The starting design is a 69-residue minibinder whose first strand pairs, backbone to backbone, with the last strand of its target, outer membrane protein F of Enterobacteriaceae. Every structure and outcome described here comes from computational prediction, not measurement.

Target sequence: MNKLGDGYGDNAEVWSLAAKYDANNIYAAMMYGETRNMTVLANDHFANKTQNFEAVVQYQFDFGLRPSLGYVYSKGKDLYARNGHKGVDADRVNYIEVGTWYYFNKNMNVYTAYKFNLLDKDDAAITDAATDDQFAVGIVYQF

Starting design: GKELVIPVVFRRDDDGNLHIEIFIRDSDGNYLYIYIYYDKDTGDVTVDVYENDEAREKEKQFPPPPPRN

Structure prediction before any mutation:
């Protein structure tokens, strides 16, 4: 259970709100949350805050295909703040993922997915984050 | 029941070089990680292989497993 807007712990807190629908062969979920950290370093006051959003929708076809569309976003705020100087804001994560499972039976499925990395290179230089797209396949066998 | 899971992840970096990661794991705790790097300018291929504890340390996050039936 994620905490909602807890003012106590003012300089180090995590909260999120989430919603889920899982019925009629549809799975849909979303989350929004924030983190706030206070790191006290010699001669500066530093707060590292992130704002995070995730959403996914999937549909389970009776013949075994299960497509999925997802989006993940995270913004870092006030990065590298020192000695009363404001930090910078920059995106840490920004991608769409499209993929699907295929269930042959209860014992075997395969998965393929493509991650479209939407992270701006200028933001990635600040957050030291990857900007590459990814392609994945996978197989699960249970016996 | 036992299971076998084999994810393969392909990535092309900003310089155009290809990275391939292959994870092979089973429910008995055996784990194999194979990393392949192709340098597009020279054509050089590097292959690194890690087993068990070292392979687990190399594991990348994969799409979540499907819901169970």
């Amino acid at each position: 259970m994620n905490k909602l807007g807890d003012g106590y712990g003012d300089n180090a807190e995590v909260w999120s709100l989430a919603a889920k629908y899982d019925a009629n062969n549809i799975y849909a979920a979303m989350m929004y949350g924030e983190t706030r950290n206070m790191t006290v370093l010699a001669n500066d006051h530093f707060a590292n805050k992130t704002q995070n959003f995730e959403a996914v929708v999937q549909y389970q076809f009776d013949f075994g295909l299960r497509p999925s569309l997802g989006y993940v976003y995270s913004k870092g705020k006030d990065l590298y703040a020192r000695n009363g100087h404001k930090g910078v804001d920059a995106d840490r994560v920004n991608y769409i993922e499209v993929g699907t499972w295929y269930y042959f039976n209860k014992n075997m499925n395969v998965y393929t997915a493509y991650k479209f990395n939407l992270l701006d290179k200028d933001d990635a230089a600040i957050t030291d984050a990857a900007t590459d797209d990814q392609f994945a396949v996978g197989i699960v066998y249970q016996f | 029941g036992k299971e076998l899971v084999i994810p393969v992840v392909f990535r092309r970096d900003d310089d155009g070089n290809l990275h391939i990661e292959i994870f092979i794991r089973d429910s008995d705790g055996n784990y194999l990680y194979i990393y392949i790097y192709y340098d597009k300018d020279t054509g050089d291929v590097t292959v690194d292989v890690y087993e068990n504890d070292e392979a687990r340390e190399k594991e990348k996050q994969f799409p979540p497993p499907p819901p169970r039936n």

Binder K2, L4, I6, V8 and F10 hydrogen-bond to target F143, Y141, I139, V137 and F135, respectively. Binder R11 and D14 form salt bridges with target D132 and K121, and a proline-rich tail lies across target E97, W101, Y103 and Y111. Each round modifies the best design so far and is compared with it.

Round 1. What does G1Y do at the binder's N-terminus?

Result: Predicted binding is essentially unchanged. Glycine grazes target F143, while tyrosine rests against target Q142 without evident benefit. The starting design stays.

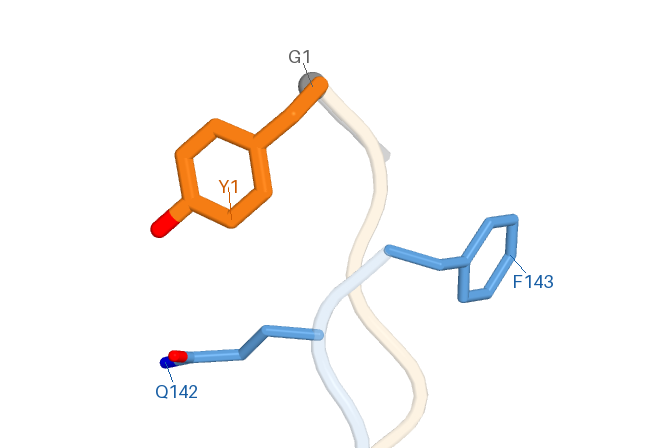
G1Y beside target Q142 and F143, with the old side chain gray, the new one orange and target residues blue. Only one of the repeated predictions is pictured each time, with dashes for its possible hydrogen bonds; only those that persist from model to model count as bonds in the text.

Round 2. How does F10R+P66R, in the first strand and tail, fare?

Result: Predicted binding is improved, and both changes are kept. Binder R10 retains the backbone bond to target F135 but loses the ring's packing. Binder position 66 leaves target W101 and Y103 to meet Y111 and make a backbone hydrogen bond to E97. The pose shifts, perhaps because removing a proline frees the tail, though neither change is tested alone.

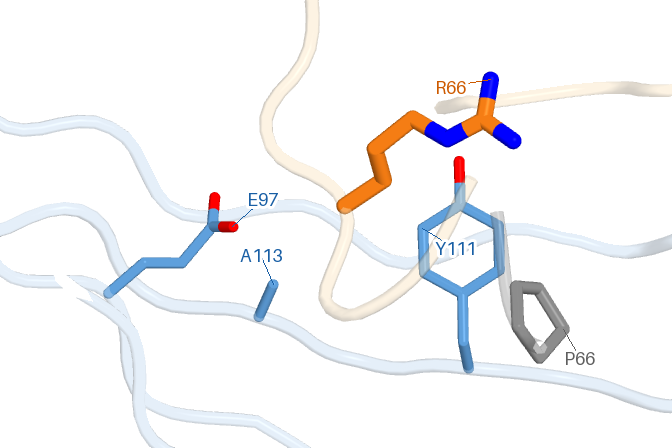
P66R with target E97, Y111 and A113.

Round 3. What follows from P7Q+R10F+P67S, in the same two segments?

Result: Predicted affinity is higher, and all three carry forward. Binder Q7 packs against and hydrogen-bonds to target Y111, which proline only brushed, and F10 again lies against target F135. Binder S67 gives up most of proline's packing around target W101. Glutamine generally suits a strand better than proline, but the credit cannot be divided.

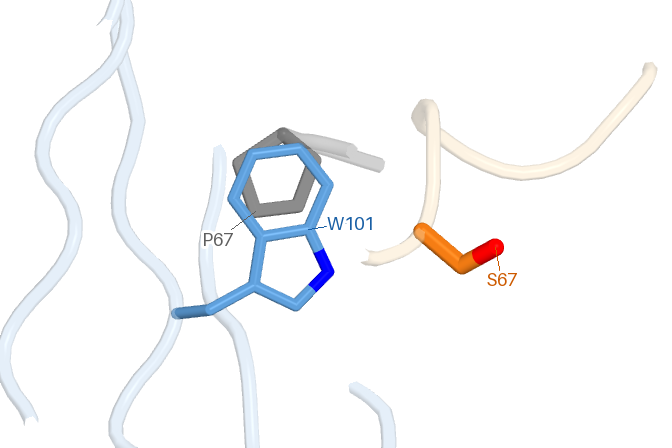
P67S beside target W101.

Round 4. What about I6K+R68V, in the first strand and near the tail's tip?

Result: Predicted binding is about the same, so neither is kept. Binder K6 holds the backbone bond to target I139 and adds packing there. Binder position 68 moves from target Y103 to target R66, which loses its hydrogen bond with binder N69. Gains and losses may cancel.

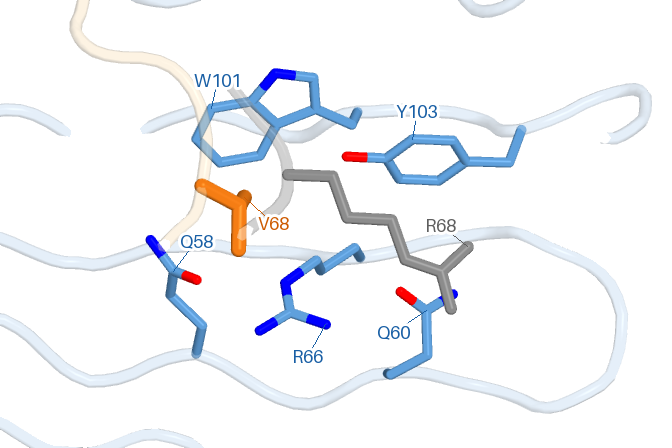
R68V with target Q58, R66, W101 and Y103.

Round 5. Does E21Y, in the second strand, make a difference?

Result: The modelled interface improves, and Y21 is kept. Neither side chain has a steady target contact, so the effect is presumably indirect. In the tail, binder P65 gains packing with target E97 and W101, and binder R66 a backbone hydrogen bond to target Q58, while binder N69 loses its bond to target R66.

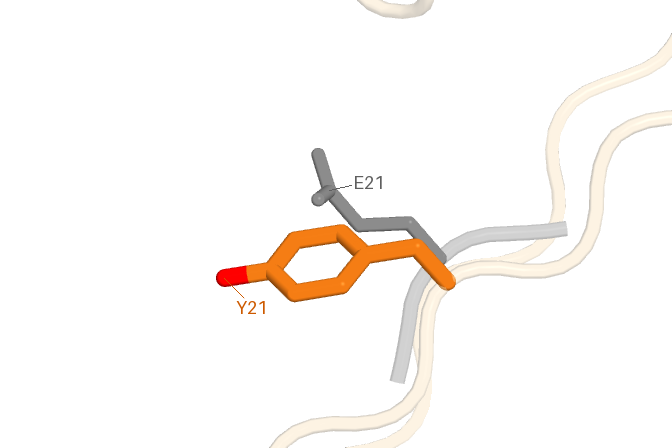
E21Y, with no target residue near enough to draw.

Round 6. How does the first strand respond to V9N?

Result: Predicted affinity is lower, so valine stays. Asparagine replaces packing against target Q134 with a hydrogen bond and touches target A136, but binder V8, P65 and S67 each lose a contact. Valine's strong preference for strands may matter more than the polar bond.

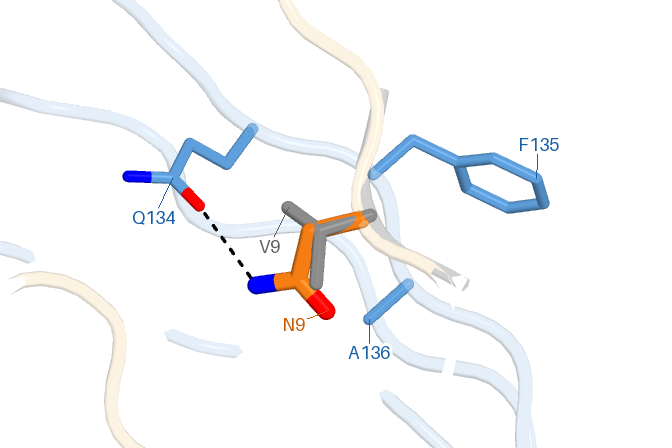
V9N with target Q134, F135 and A136.

Round 7. What happens with V5F+R68N, in the first strand and tail?

Result: Predicted binding is improved, and both are adopted. Valine touches only target V140, whereas the larger F5 also reaches target Y111. Binder R68, by now salt-bridged to target D22, sits near the like charge of target R66; neutral N68 hydrogen-bonds to both and still rests on target Y27. Added packing, relieved repulsion or both could be responsible.

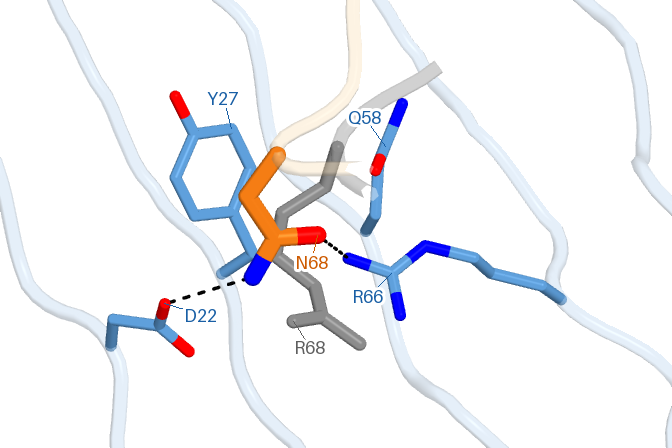
R68N with target D22, Y27, Q58 and R66.

Round 8. What is the effect of R11H+E57A, in the first strand and helix?

Result: The modelled interface deteriorates, and the pair is dropped. Histidine trades arginine's salt bridge with target D132 for a hydrogen bond. Binder position 57 has no steady target contact either way, so the lost charge pairing is a plausible, unproven cause.

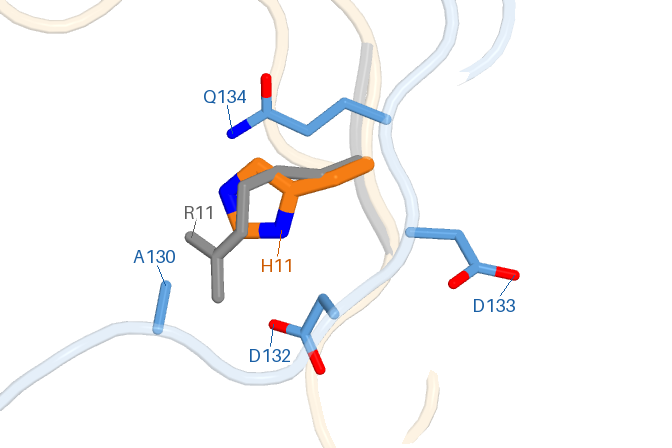
R11H with target A130, D132, D133 and Q134.

Round 9. How do two phenylalanines near the binder's ends, E3F+N68F, fare?

Result: Predicted affinity holds about level, and neither is kept. The rings preserve packing against target Q142 and Y27, respectively, but forfeit hydrogen bonds to target Q142, D22 and R66. Those bonds appear replaceable.

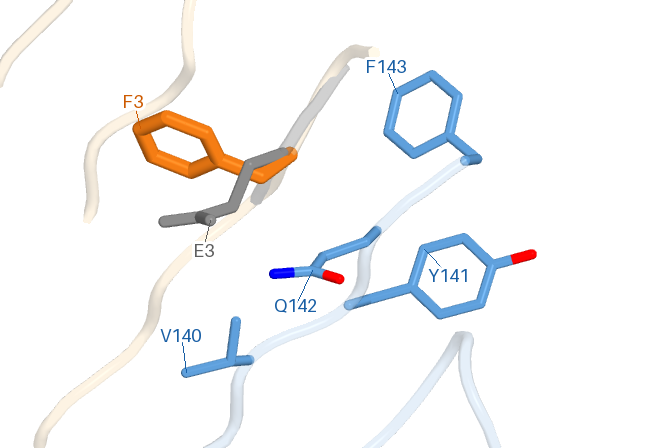
E3F with target V140, Y141, Q142 and F143.

Round 10. What does I6V+F62M do in the first strand and at the tail's base?

Result: Predicted binding is sharply reduced, and both are discarded. Binder V6 still pairs with target I139, but methionine loses phenylalanine's contact with target Q134. Binder F5 and P64 also part from target Y111, suggesting that the F62 ring helps seat the tail.

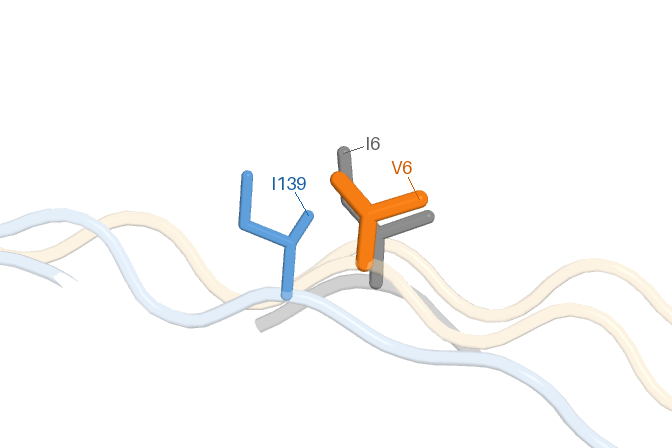
I6V beside target I139.

Round 11. What about Q61N+P63D, where the helix meets the tail?

Result: Predicted affinity is far lower, so neither stays. Binder N61 only skims target K115, and position 63 has just glancing contacts, including target Y95, before and after. These contacts do not explain the drop; losing proline's rigidity might.

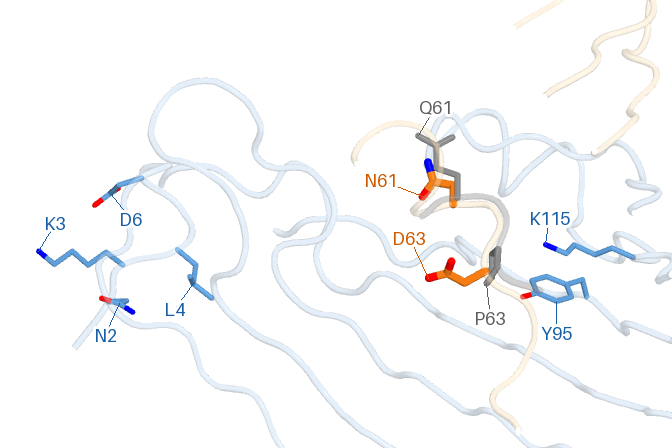
Q61N+P63D with target residues including Y95 and K115.

Round 12. Does the charge reversal R12E, late in the first strand, matter?

Result: Predicted binding is effectively unchanged, and R12 remains. Both side chains lie at the fringe of target D132 and D133, probably too loosely engaged for charge to count.

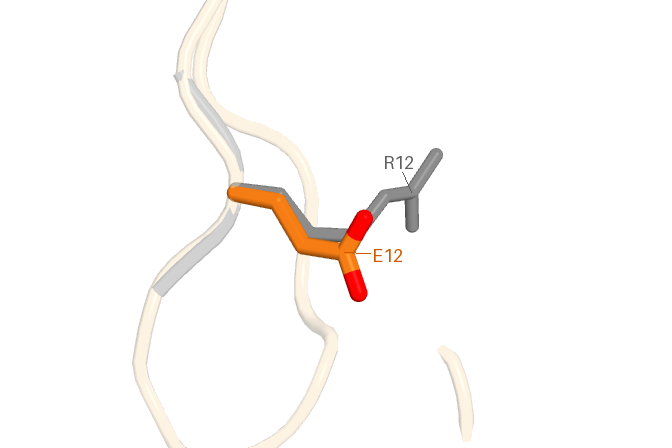
R12E, shown without any target residue.

Round 13. What happens when E3F+R12E+N68F are combined?

Result: The modelled interface is about as good as before, and nothing is adopted. The hydrogen bonds from binder positions 3 and 68 vanish again, F68 now lies against target D22 and R66, and binder E12 stays peripheral.

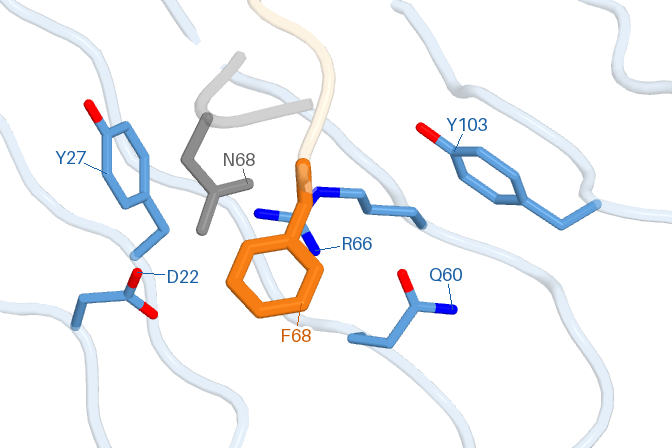
N68F with target D22, Y27, R66 and Y103.

Round 14. And E3F alone?

Result: Predicted affinity hardly moves, so E3 stays. Phenylalanine lies against target Q142 without glutamate's hydrogen bond or its contact with target V140, suggesting a tolerant position.

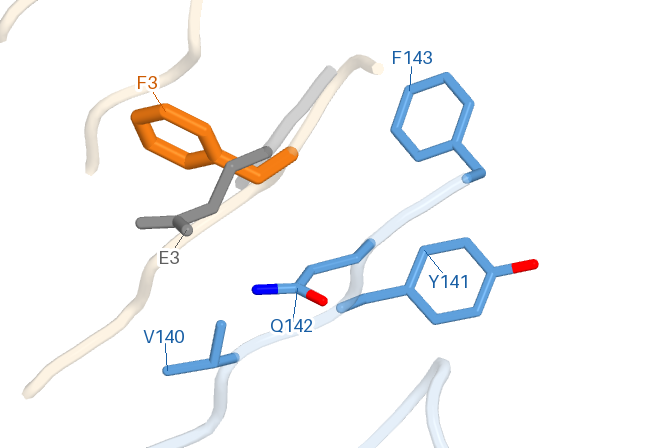
E3F beside target V140 through F143.

Round 15. How does L4I+F62H, in the first strand and tail, fare?

Result: Predicted binding is reduced, and both are set aside. Binder I4 keeps its backbone bond to target Y141 and adds contact with F143, but H62 scarcely reaches target Q134. Binder F5 and P64 again lose target Y111, hinting that the smaller, more polar ring supports this region poorly.

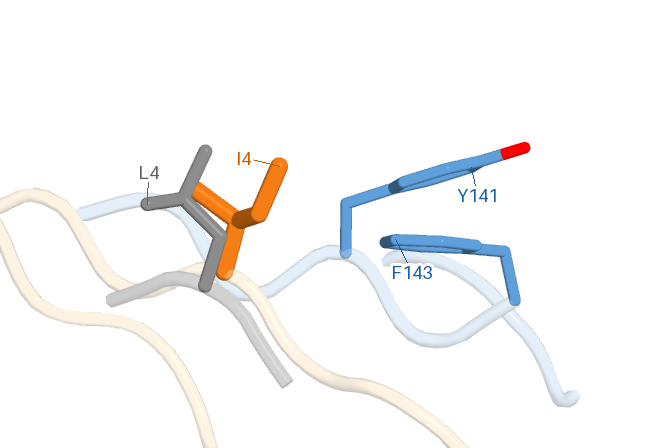
L4I with target Y141 and F143.

Round 16. What do two tail changes, F62Y+R66F, bring?

Result: The modelled interface deteriorates markedly, and neither is kept. Tyrosine preserves the contact with target Q134. Binder F66 settles among target S68, E97 and W101, giving up arginine's salt bridge to target E54 and backbone bond to Q58. Those polar links may outweigh the new packing, although F62Y could contribute.

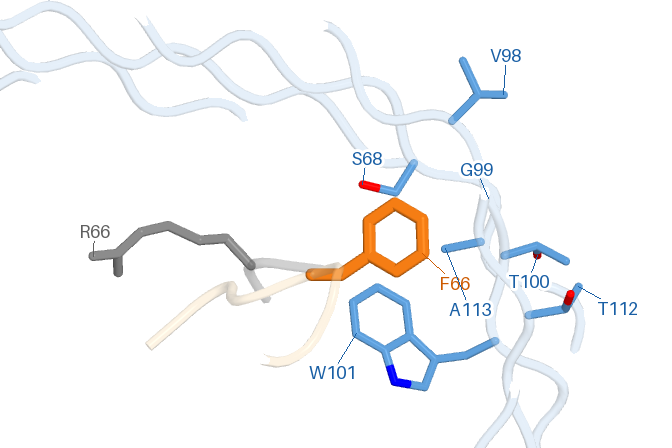
R66F with target S68, G99, W101 and A113.

Round 17. What follows from F5V+Q61L, in the first strand and helix?

Result: Predicted affinity is lower, and the pair is dropped. Valine keeps target V140 but falls short of Y111, which binder P64 also loses. Binder position 61 has no steady target contact in either form. With round 7, this suggests that the F5 ring helps, though neither round isolates it.

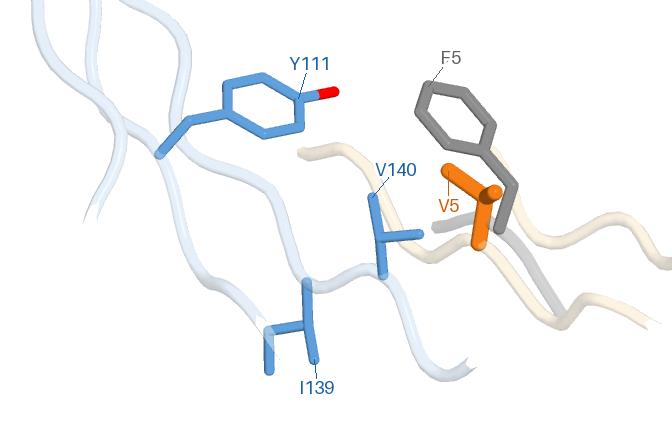
F5V with target Y111, I139 and V140.

Round 18. What does V8H+P63W do in the first strand and tail?

Result: Predicted binding is greatly reduced, so both are discarded. Binder H8 stays paired with target V137. Tryptophan packs broadly against target Y95, E97 and K115, which proline only grazed, but binder R66 and N68 lose their hydrogen bonds to target Q58, D22 and R66. Its bulk may displace the tail.

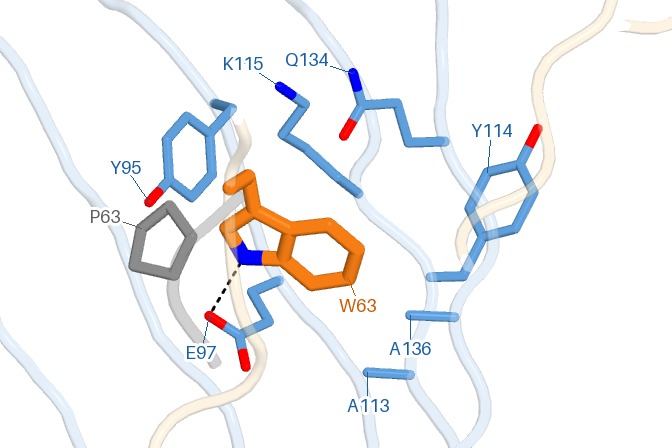
P63W with target Y95, E97, K115 and Q134.

The best design overall comes from round 7 and carries V5F+P7Q+E21Y+P66R+P67S+R68N. Its predicted binding is far better than the starting design's, and its interface is modelled with confidence.

Final design: GKELFIQVVFRRDDDGNLHIYIFIRDSDGNYLYIYIYYDKDTGDVTVDVYENDEAREKEKQFPPPRSNN

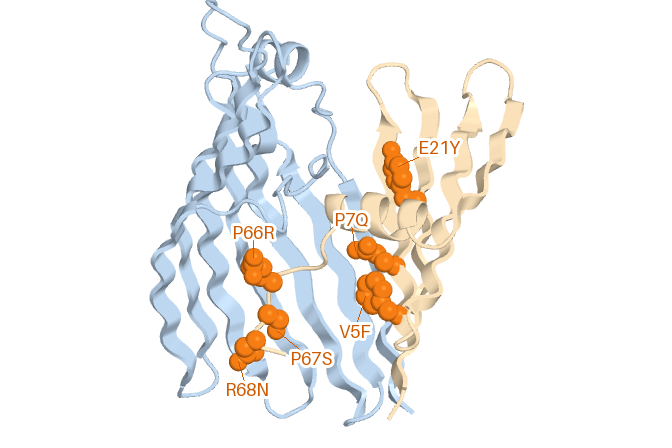
The final complex, with the target pale blue, the binder pale orange and side chains that differ from the start as orange spheres.

For this target, the predictions favor a strand paired with target F135 through F143 by the backbones of binder positions 2, 4, 6, 8 and 10. Between these, they favor aromatic F5 and polar Q7 against target Y111, valine at 9 against target Q134, and positive R11 against target D132. Binder D14 pairs with target K121, and binder Y21 seems to help indirectly.

They also favor a tail seated across the target's sheet by binder F62 and prolines 63 to 65. Beyond these, binder R66 supplies a positive charge for target E54, small polar S67 bonds to target Q58, and an uncharged residue at 68 sits beside target D22 and R66. Binder positions 1, 3 and 12 tolerate the changes tried. The predictions argue against asparagine at binder position 9 and, on the evidence of paired changes only, against replacing binder F5, R11, F62, P63 or R66, even when the replacement touches more of the target.